Interviewer: The target is holo-[acyl-carrier-protein] synthase: MGIIGIGVDIADVPRFQEHIERVPELLDRLLTPAEQLKKNGRRRSPESLAARFSAKEALVKALQFPQIIPWQEAEVVSAFSGAPSFRLSGWVLEMFRQRGGEHVHLSITHDGDRTITYVIVEGSGPSLSPPVDQPAPPLPGTEEHDRALAQFRADVALRRQERNRMREEARRNNPG

The starting minibinder is: MSEEEREELEDFLEFRERLEELARQFGASALFAEFEELLEQFGVSEEERETFERAFEDVLLGR

A model of the two together, with the target as the first chain:
């Protein structure tokens, strides 16, 4: 019995809120009705909604699941103490058990326009973390992660510029 | 299909490919963080936005 995996996710609350306000039905595909409401029946804040999605992402990372999962099967619930926890079902529960998971721990905090979620999975399954005598993979929020994202954006921009140039050449050569 | 329609289809398909790359490389949360920037890079008009929103939803939901 030990730690199988750890996952962390950071949610950009304004970006999440902007999207669900524009496409409200998307939220109903990501979160269960219970996840969207406080106990008094009122809608949860944007921070709370973003945190619940972010928690599912942290679980994906902790167990090295495919990046896209049946999101509602990783339901975030409130314990009687008010602390968040998971209620797993369907494919997510099956895969959790297949990895030897027995307990999942969830912690959520907020800092400015971001929420940060941590997930720790315990059980009898093998640890997904590399041995301590091997290099650790890069983590989100590191210089390496930020550089990779900047490169992704630059690659998109370069290809867009080249495509636009080719279209302008085609128009001049074949004005139609 | 007009040349303009061909270019719009090419842009849509490239946009979806970039969303899939983004999710694969940086996780599903990155789709939310980067969507507006990607729309801007593709020059997507407000009129076109609904179509590109569908690509976002399809990628996020595994369709």
């Amino acid at each position: 019995m030990g730690i199988i995996g750890i996952g962390v996710d950071i949610a950009d609350v304004p970006r999440f809120q902007e999207h669900i306000e524009r496409v409200p039905e998307l939220l109903d595909r990501l979160l269960t009705p219970a996840e969207q409401l406080k106990k008094n029946g009122r809608r949860r804040s944007p921070e709370s909604l973003a945190a619940r999605f972010s928690a599912k992402e942290a679980l994906v990372k902790a167990l090295q699941f495919p990046q896209i999962i049946p999101w509602q099967e990783a339901e975030v619930v409130s314990a009687f103490s008010g602390a968040p926890s998971f209620r797993l079902s369907g494919w997510v529960l099956e895969m959790f058990r297949q990895r030897g998971g027995e307990h999942v721990h969830l912690s959520i905090t907020h800092d400015g326009d971001r929420t940060i979620t941590y997930v720790i999975v315990e059980g009898s399954g093998p640890s997904l973390s590399p041995p301590v005598d091997q290099p650790a993979p890069p983590l989100p929020g590191t210089e390496e992660h930020d550089r990779a994202l900047a490169q992704f954006r630059a690659d998109v921009a370069l290809r867009r510029q080249e495509r636009n140039r080719m279209r302008e050449e085609a128009r001049r050569n074949n004005p139609g | 299909m007009s040349e303009e329609e061909r270019e719009e289809l090419e842009d849509f398909l490239e946009f979806r490919e970039r969303l899939e790359e983004l999710a694969r490389q940086f996780g599903a949360s990155a789709l939310f963080a980067e969507f507006e920037e990607l729309l801007e890079q593709f020059g997507v008009s407000e009129e076109e936005r609904e179509t590109f929103e569908r690509a976002f939803e399809d990628v996020l939901l595994g369709r």

Designer: All the structures and binding outcomes here are computed predictions, and none has been measured.

Interviewer: What does E7G do in the binder's first helix?

Designer: Predicted affinity is about unchanged, so the starting design remains the running best. Glycine gives up Glu7's salt bridges to target Arg167 and Arg171 but keeps the backbone hydrogen bond to Arg167. A new bridge from binder Glu21 to target Arg159 may compensate.

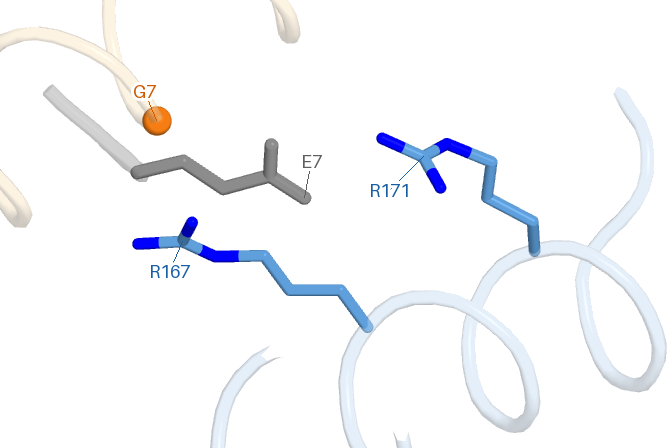
E7G beside target Arg167 and Arg171, with the old side chain gray, the new one orange and target residues blue. Only one of the repeated predictions is pictured each time, with dashes for its possible hydrogen bonds; a bond that most other predictions lack is treated as absent in the text.

Interviewer: And L60F, in the third helix?

Designer: Predicted affinity falls. Both side chains touch target Leu26 and Leu30, but phenylalanine reaches Phe53 while losing leucine's contact and backbone hydrogen bond with Trp71. The rigid ring probably fits this hydrophobic patch less well.

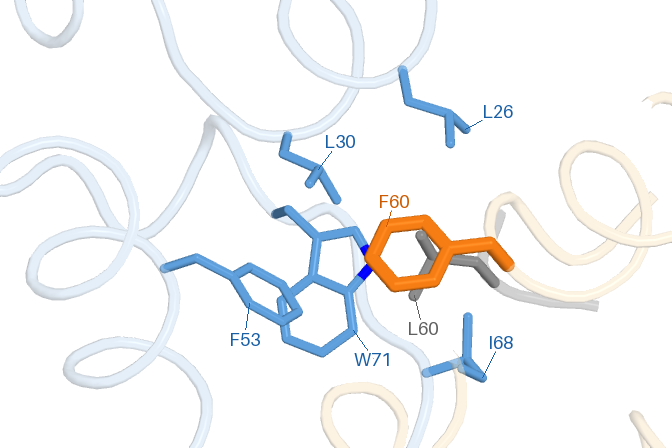
L60F among target Leu26, Leu30, Phe53, Ile68 and Trp71.

Interviewer: What about R63W, at the binder's tail?

Designer: It lowers predicted affinity. Arg63 sits near the like charge of target Arg29, whereas tryptophan rests against that residue without repulsion. That looks favorable, so the contacts don't explain the loss.

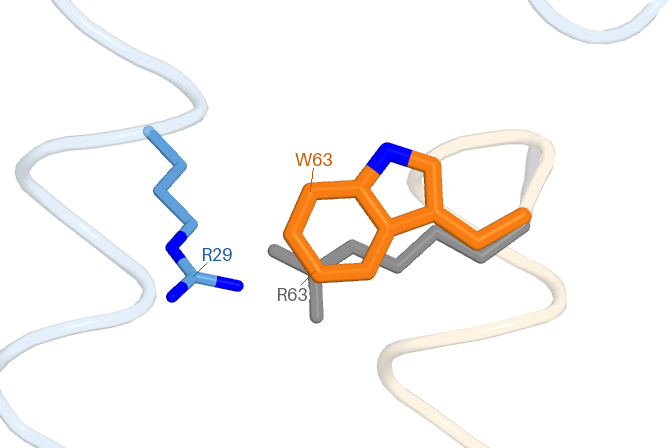
R63W next to target Arg29.

Interviewer: How does E14G+R18V+E46D fare, spanning the first and third helices?

Designer: This mutant's predicted affinity falls. Gly14 loses the salt bridges to target Arg160 and Arg163, and Asp46 loses the one to target Arg22. Val18 keeps contact with target Phe152 and Val156. Lost charge pairing is a plausible cause, but this mutant can't single out a swap.

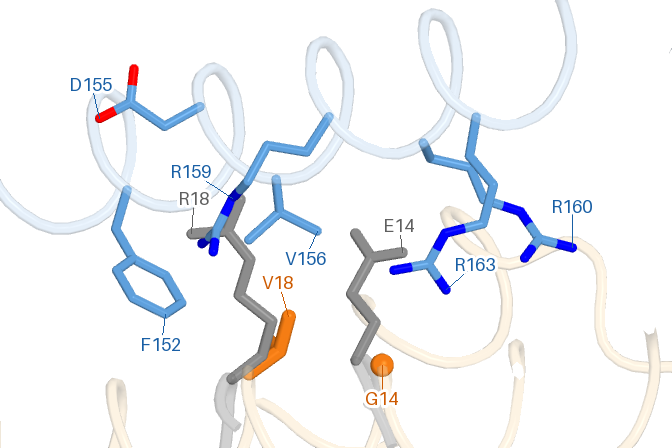
E14G+R18V facing target Phe152, Val156, Arg159, Arg160 and Arg163.

Interviewer: What happens with A23V, late in the first helix?

Designer: Predicted affinity rises, making this the running best. Alanine only grazes target Gln67, while valine settles against both Gln67 and Ile68. Its branched side chain seems to fill spare room beside that target loop.

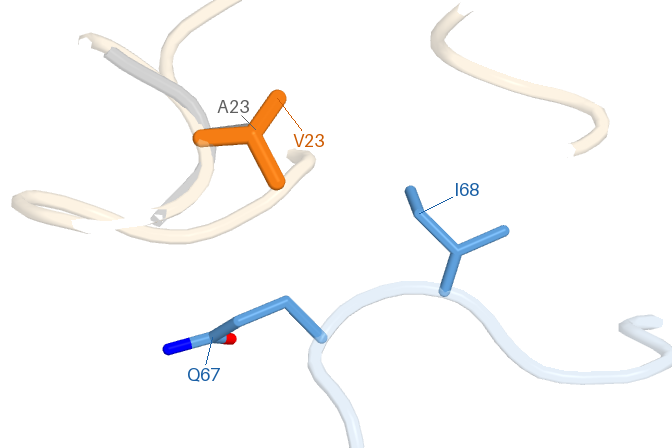
A23V beside target Gln67 and Ile68.

Interviewer: With Val23 in place, what does V44A do?

Designer: Predicted affinity falls sharply, and no reliable bound arrangement emerges. Val44 lies in the loop between the binder's second and third helices, with no lasting target contact. It may support the binder's own fold, though the interface can't tell us that.

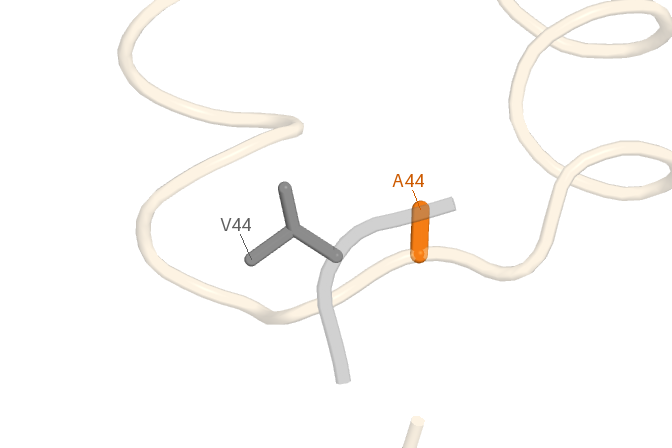
V44A, with no target residue close enough to show.

Interviewer: And Q41I, in the second helix?

Designer: Predicted affinity holds about level, so the swap isn't kept. Glutamine touches target Val156 and hydrogen-bonds to the backbone of Arg153. Isoleucine loses that bond but lies against Val156, Ala157 and Arg160, apparently an even trade.

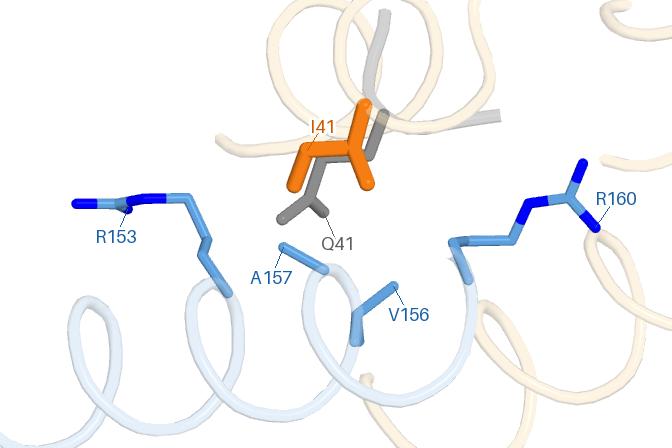
Q41I near target Arg153, Val156, Ala157 and Arg160.

Interviewer: What comes of F35Y+F42D+F56H, across the second and third helices?

Designer: A large fall in predicted affinity, with no dependable placement on the target. Beforehand, Phe35 meets target His19, Phe42 meets target Val156 and Arg160, and Phe56 meets target His19 and Leu26. Making them all more polar could disrupt the interface or the binder's core, and their effects can't be separated.

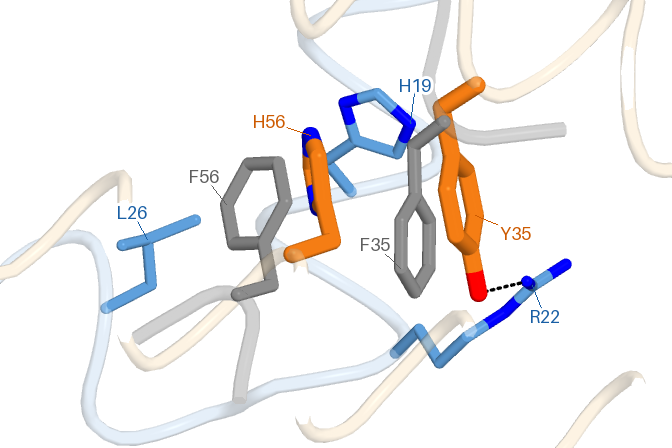
F35Y+F56H with target His19, Arg22 and Leu26.

Interviewer: How about E8L+F12A+Q41I?

Designer: Predicted affinity rises, and all three join Val23 in the running best. Ile41 again trades glutamine's hydrogen bond for broader contact, here with target Arg153, Val156, Ala157 and Arg160. Binder positions 8 and 12, in the first helix, have no persistent target contact before or after. Since Q41I alone is neutral, they may help indirectly, perhaps through how that helix sits.

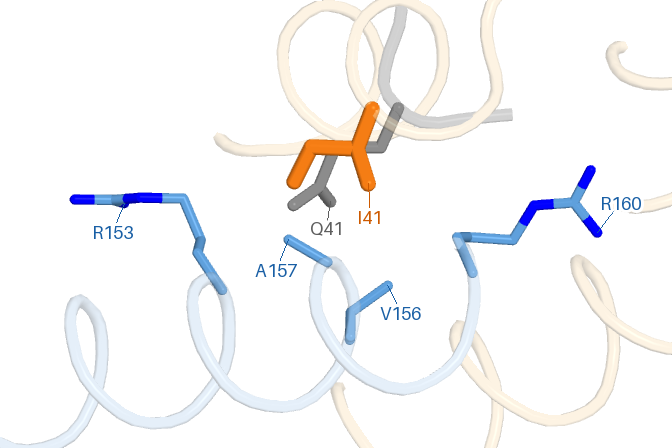
Q41I alongside target Arg153, Val156, Ala157 and Arg160.

Interviewer: What does the charge reversal E21R do in the first helix?

Designer: Predicted affinity drops. In the running best, Glu21 leans on target Phe152 and forms a salt bridge with Arg159. Arginine loses the bridge and only brushes Phe152, which suggests an acid better suits this positively charged stretch.

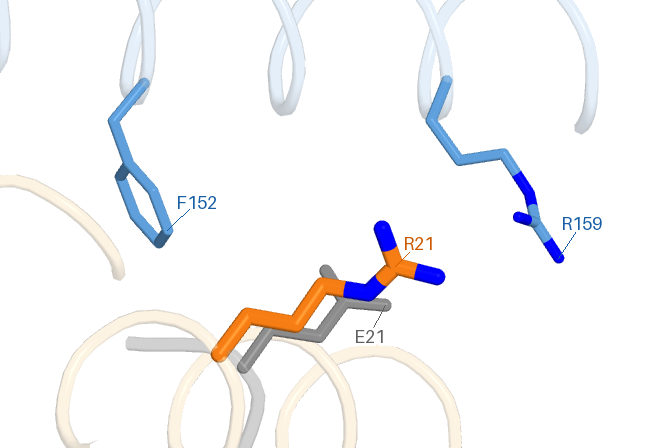
E21R near target Phe152 and Arg159.

Interviewer: And S29M, early in the second helix?

Designer: There's little change in predicted affinity, so serine stays. Ser29 hydrogen-bonds to target Asp9 and, through its backbone, to Glu57. Methionine instead touches target Ala11, Phe16, Phe53 and Ser54, so nonpolar contact may offset the lost bonds.

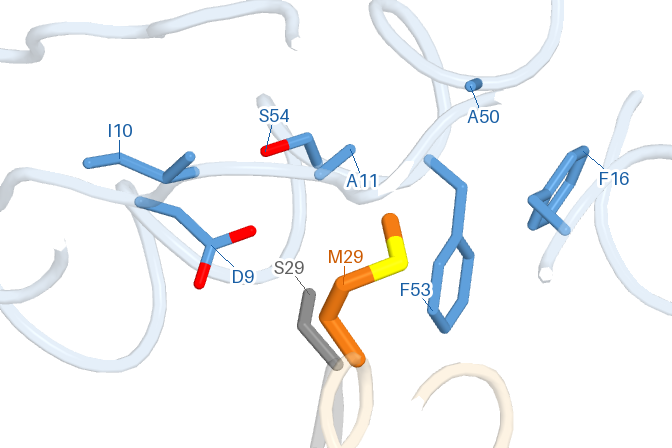
S29M among target Asp9, Ala11, Phe16, Phe53 and Ser54.

Interviewer: What does R18V do by itself?

Designer: It raises predicted affinity and enters the running best. Arg18 touches target Val156 but also presses against the positively charged Arg159. Valine keeps Val156 and adds Phe152, probably relieving repulsion while matching the hydrophobic face of that target helix.

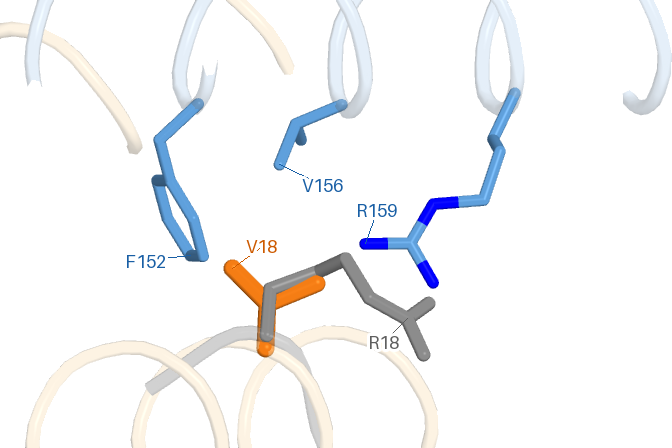
R18V facing target Phe152, Val156 and Arg159.

Interviewer: How does F26V fare, at the end of the first helix?

Designer: Predicted affinity falls. The Phe26 ring spans target His145, Ala148, Leu149 and Phe152, and valine retains only Leu149. A new backbone hydrogen bond to target Lys61 apparently can't replace that coverage.

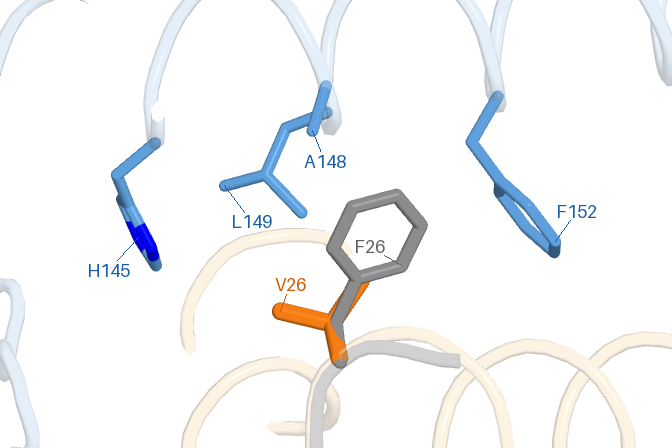
F26V beside target His145, Ala148, Leu149 and Phe152.

Interviewer: And F42Y, in the second helix?

Designer: Predicted affinity goes down. Either ring lies against target Arg160, and tyrosine adds a backbone hydrogen bond to it. Meanwhile binder Glu14 loses its salt bridge to that same arginine, which may outweigh the gain.

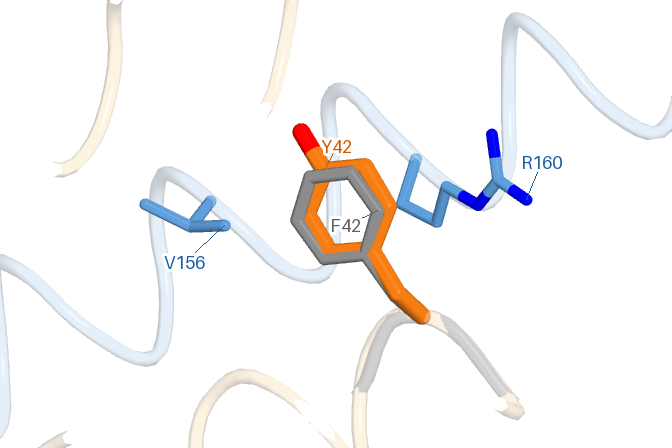
F42Y near target Val156 and Arg160.

Interviewer: What about E46D alone?

Designer: Predicted affinity hardly moves, and Glu46 stays. The shorter aspartate loses the salt bridge to target Arg22, so that pairing seems dispensable. With R18V favorable alone, E14G becomes the likeliest cause of the fall with E14G+R18V+E46D, although the surrounding sequence differs.

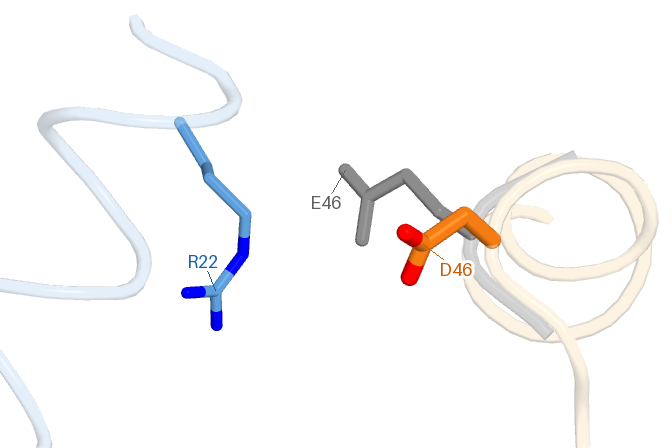
E46D beside target Arg22.

Interviewer: What happens with F32L, in the second helix?

Designer: Predicted affinity falls steeply. Phe32 nestles among target Phe16, His19, Leu26, Leu30 and Phe53. Leucine gains a backbone hydrogen bond to His19 but no longer reaches Leu26 or Leu30, and binder Leu60 loses touch with target Phe53. This pocket seems to need the full ring.

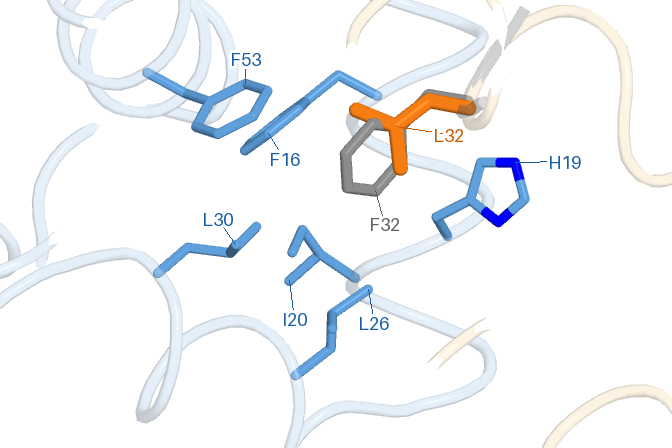
F32L among target Phe16, His19, Ile20, Leu26, Leu30 and Phe53.

Interviewer: And E53Y, in the third helix?

Designer: Predicted affinity is much the same, so the running best stands. Binder Glu53 only skims target Arg22 and Val23. Tyrosine lies against both, touches His19 and hydrogen-bonds to Arg22. The contacts don't explain why this brings no gain.

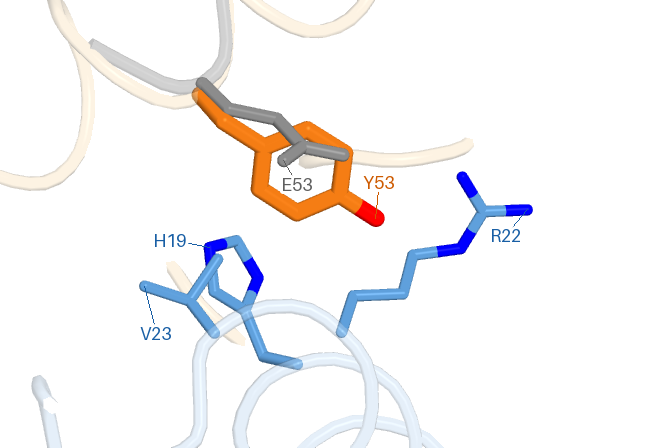
E53Y near target His19, Arg22 and Val23.

Interviewer: Which design is best overall?

Designer: The one carrying E8L+F12A+R18V+A23V+Q41I, with predicted affinity far above the start and a confidently modelled interface. Its sequence is: MSEEERELLEDALEFREVLEELVRQFGASALFAEFEELLEIFGVSEEERETFERAFEDVLLGR

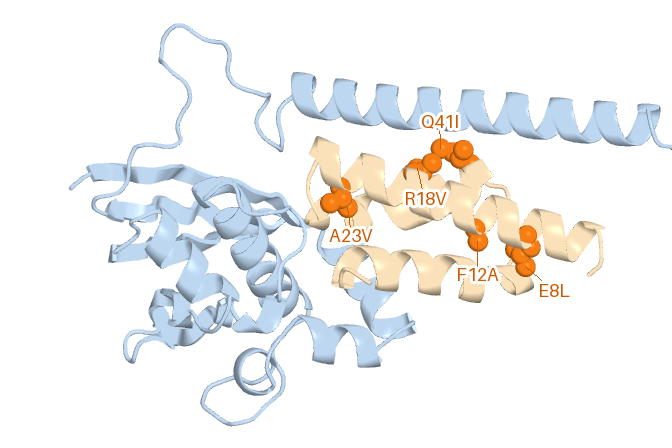
The whole final complex, with the target pale blue, the binder pale orange and side chains that differ from the start as orange spheres.

Interviewer: What does this target want from a binder?

Designer: The predictions favor well-fitted hydrophobic anchors: Phe32 in the pocket lined by target Phe16, Leu26, Leu30 and Phe53, Leu60 beside target Trp71, and Phe26 across the target helix from His145 to Phe152. Compact, branched side chains suit binder position 18, against target Phe152 and Val156, and position 23, against target Gln67 and Ile68.

They also favor acids facing the target's arginine-rich helix, notably binder Glu21 and probably Glu14. Binder positions 7, 29, 41, 46 and 53 tolerate the single swaps tried there.

They disfavor positive charge near target Arg159, smaller side chains at binder positions 26 and 32, and the swaps L60F, F42Y and R63W. Making binder Phe35, Phe42 and Phe56 more polar together is predicted to be very costly, as is trimming Val44, even though it has no lasting contact with the target.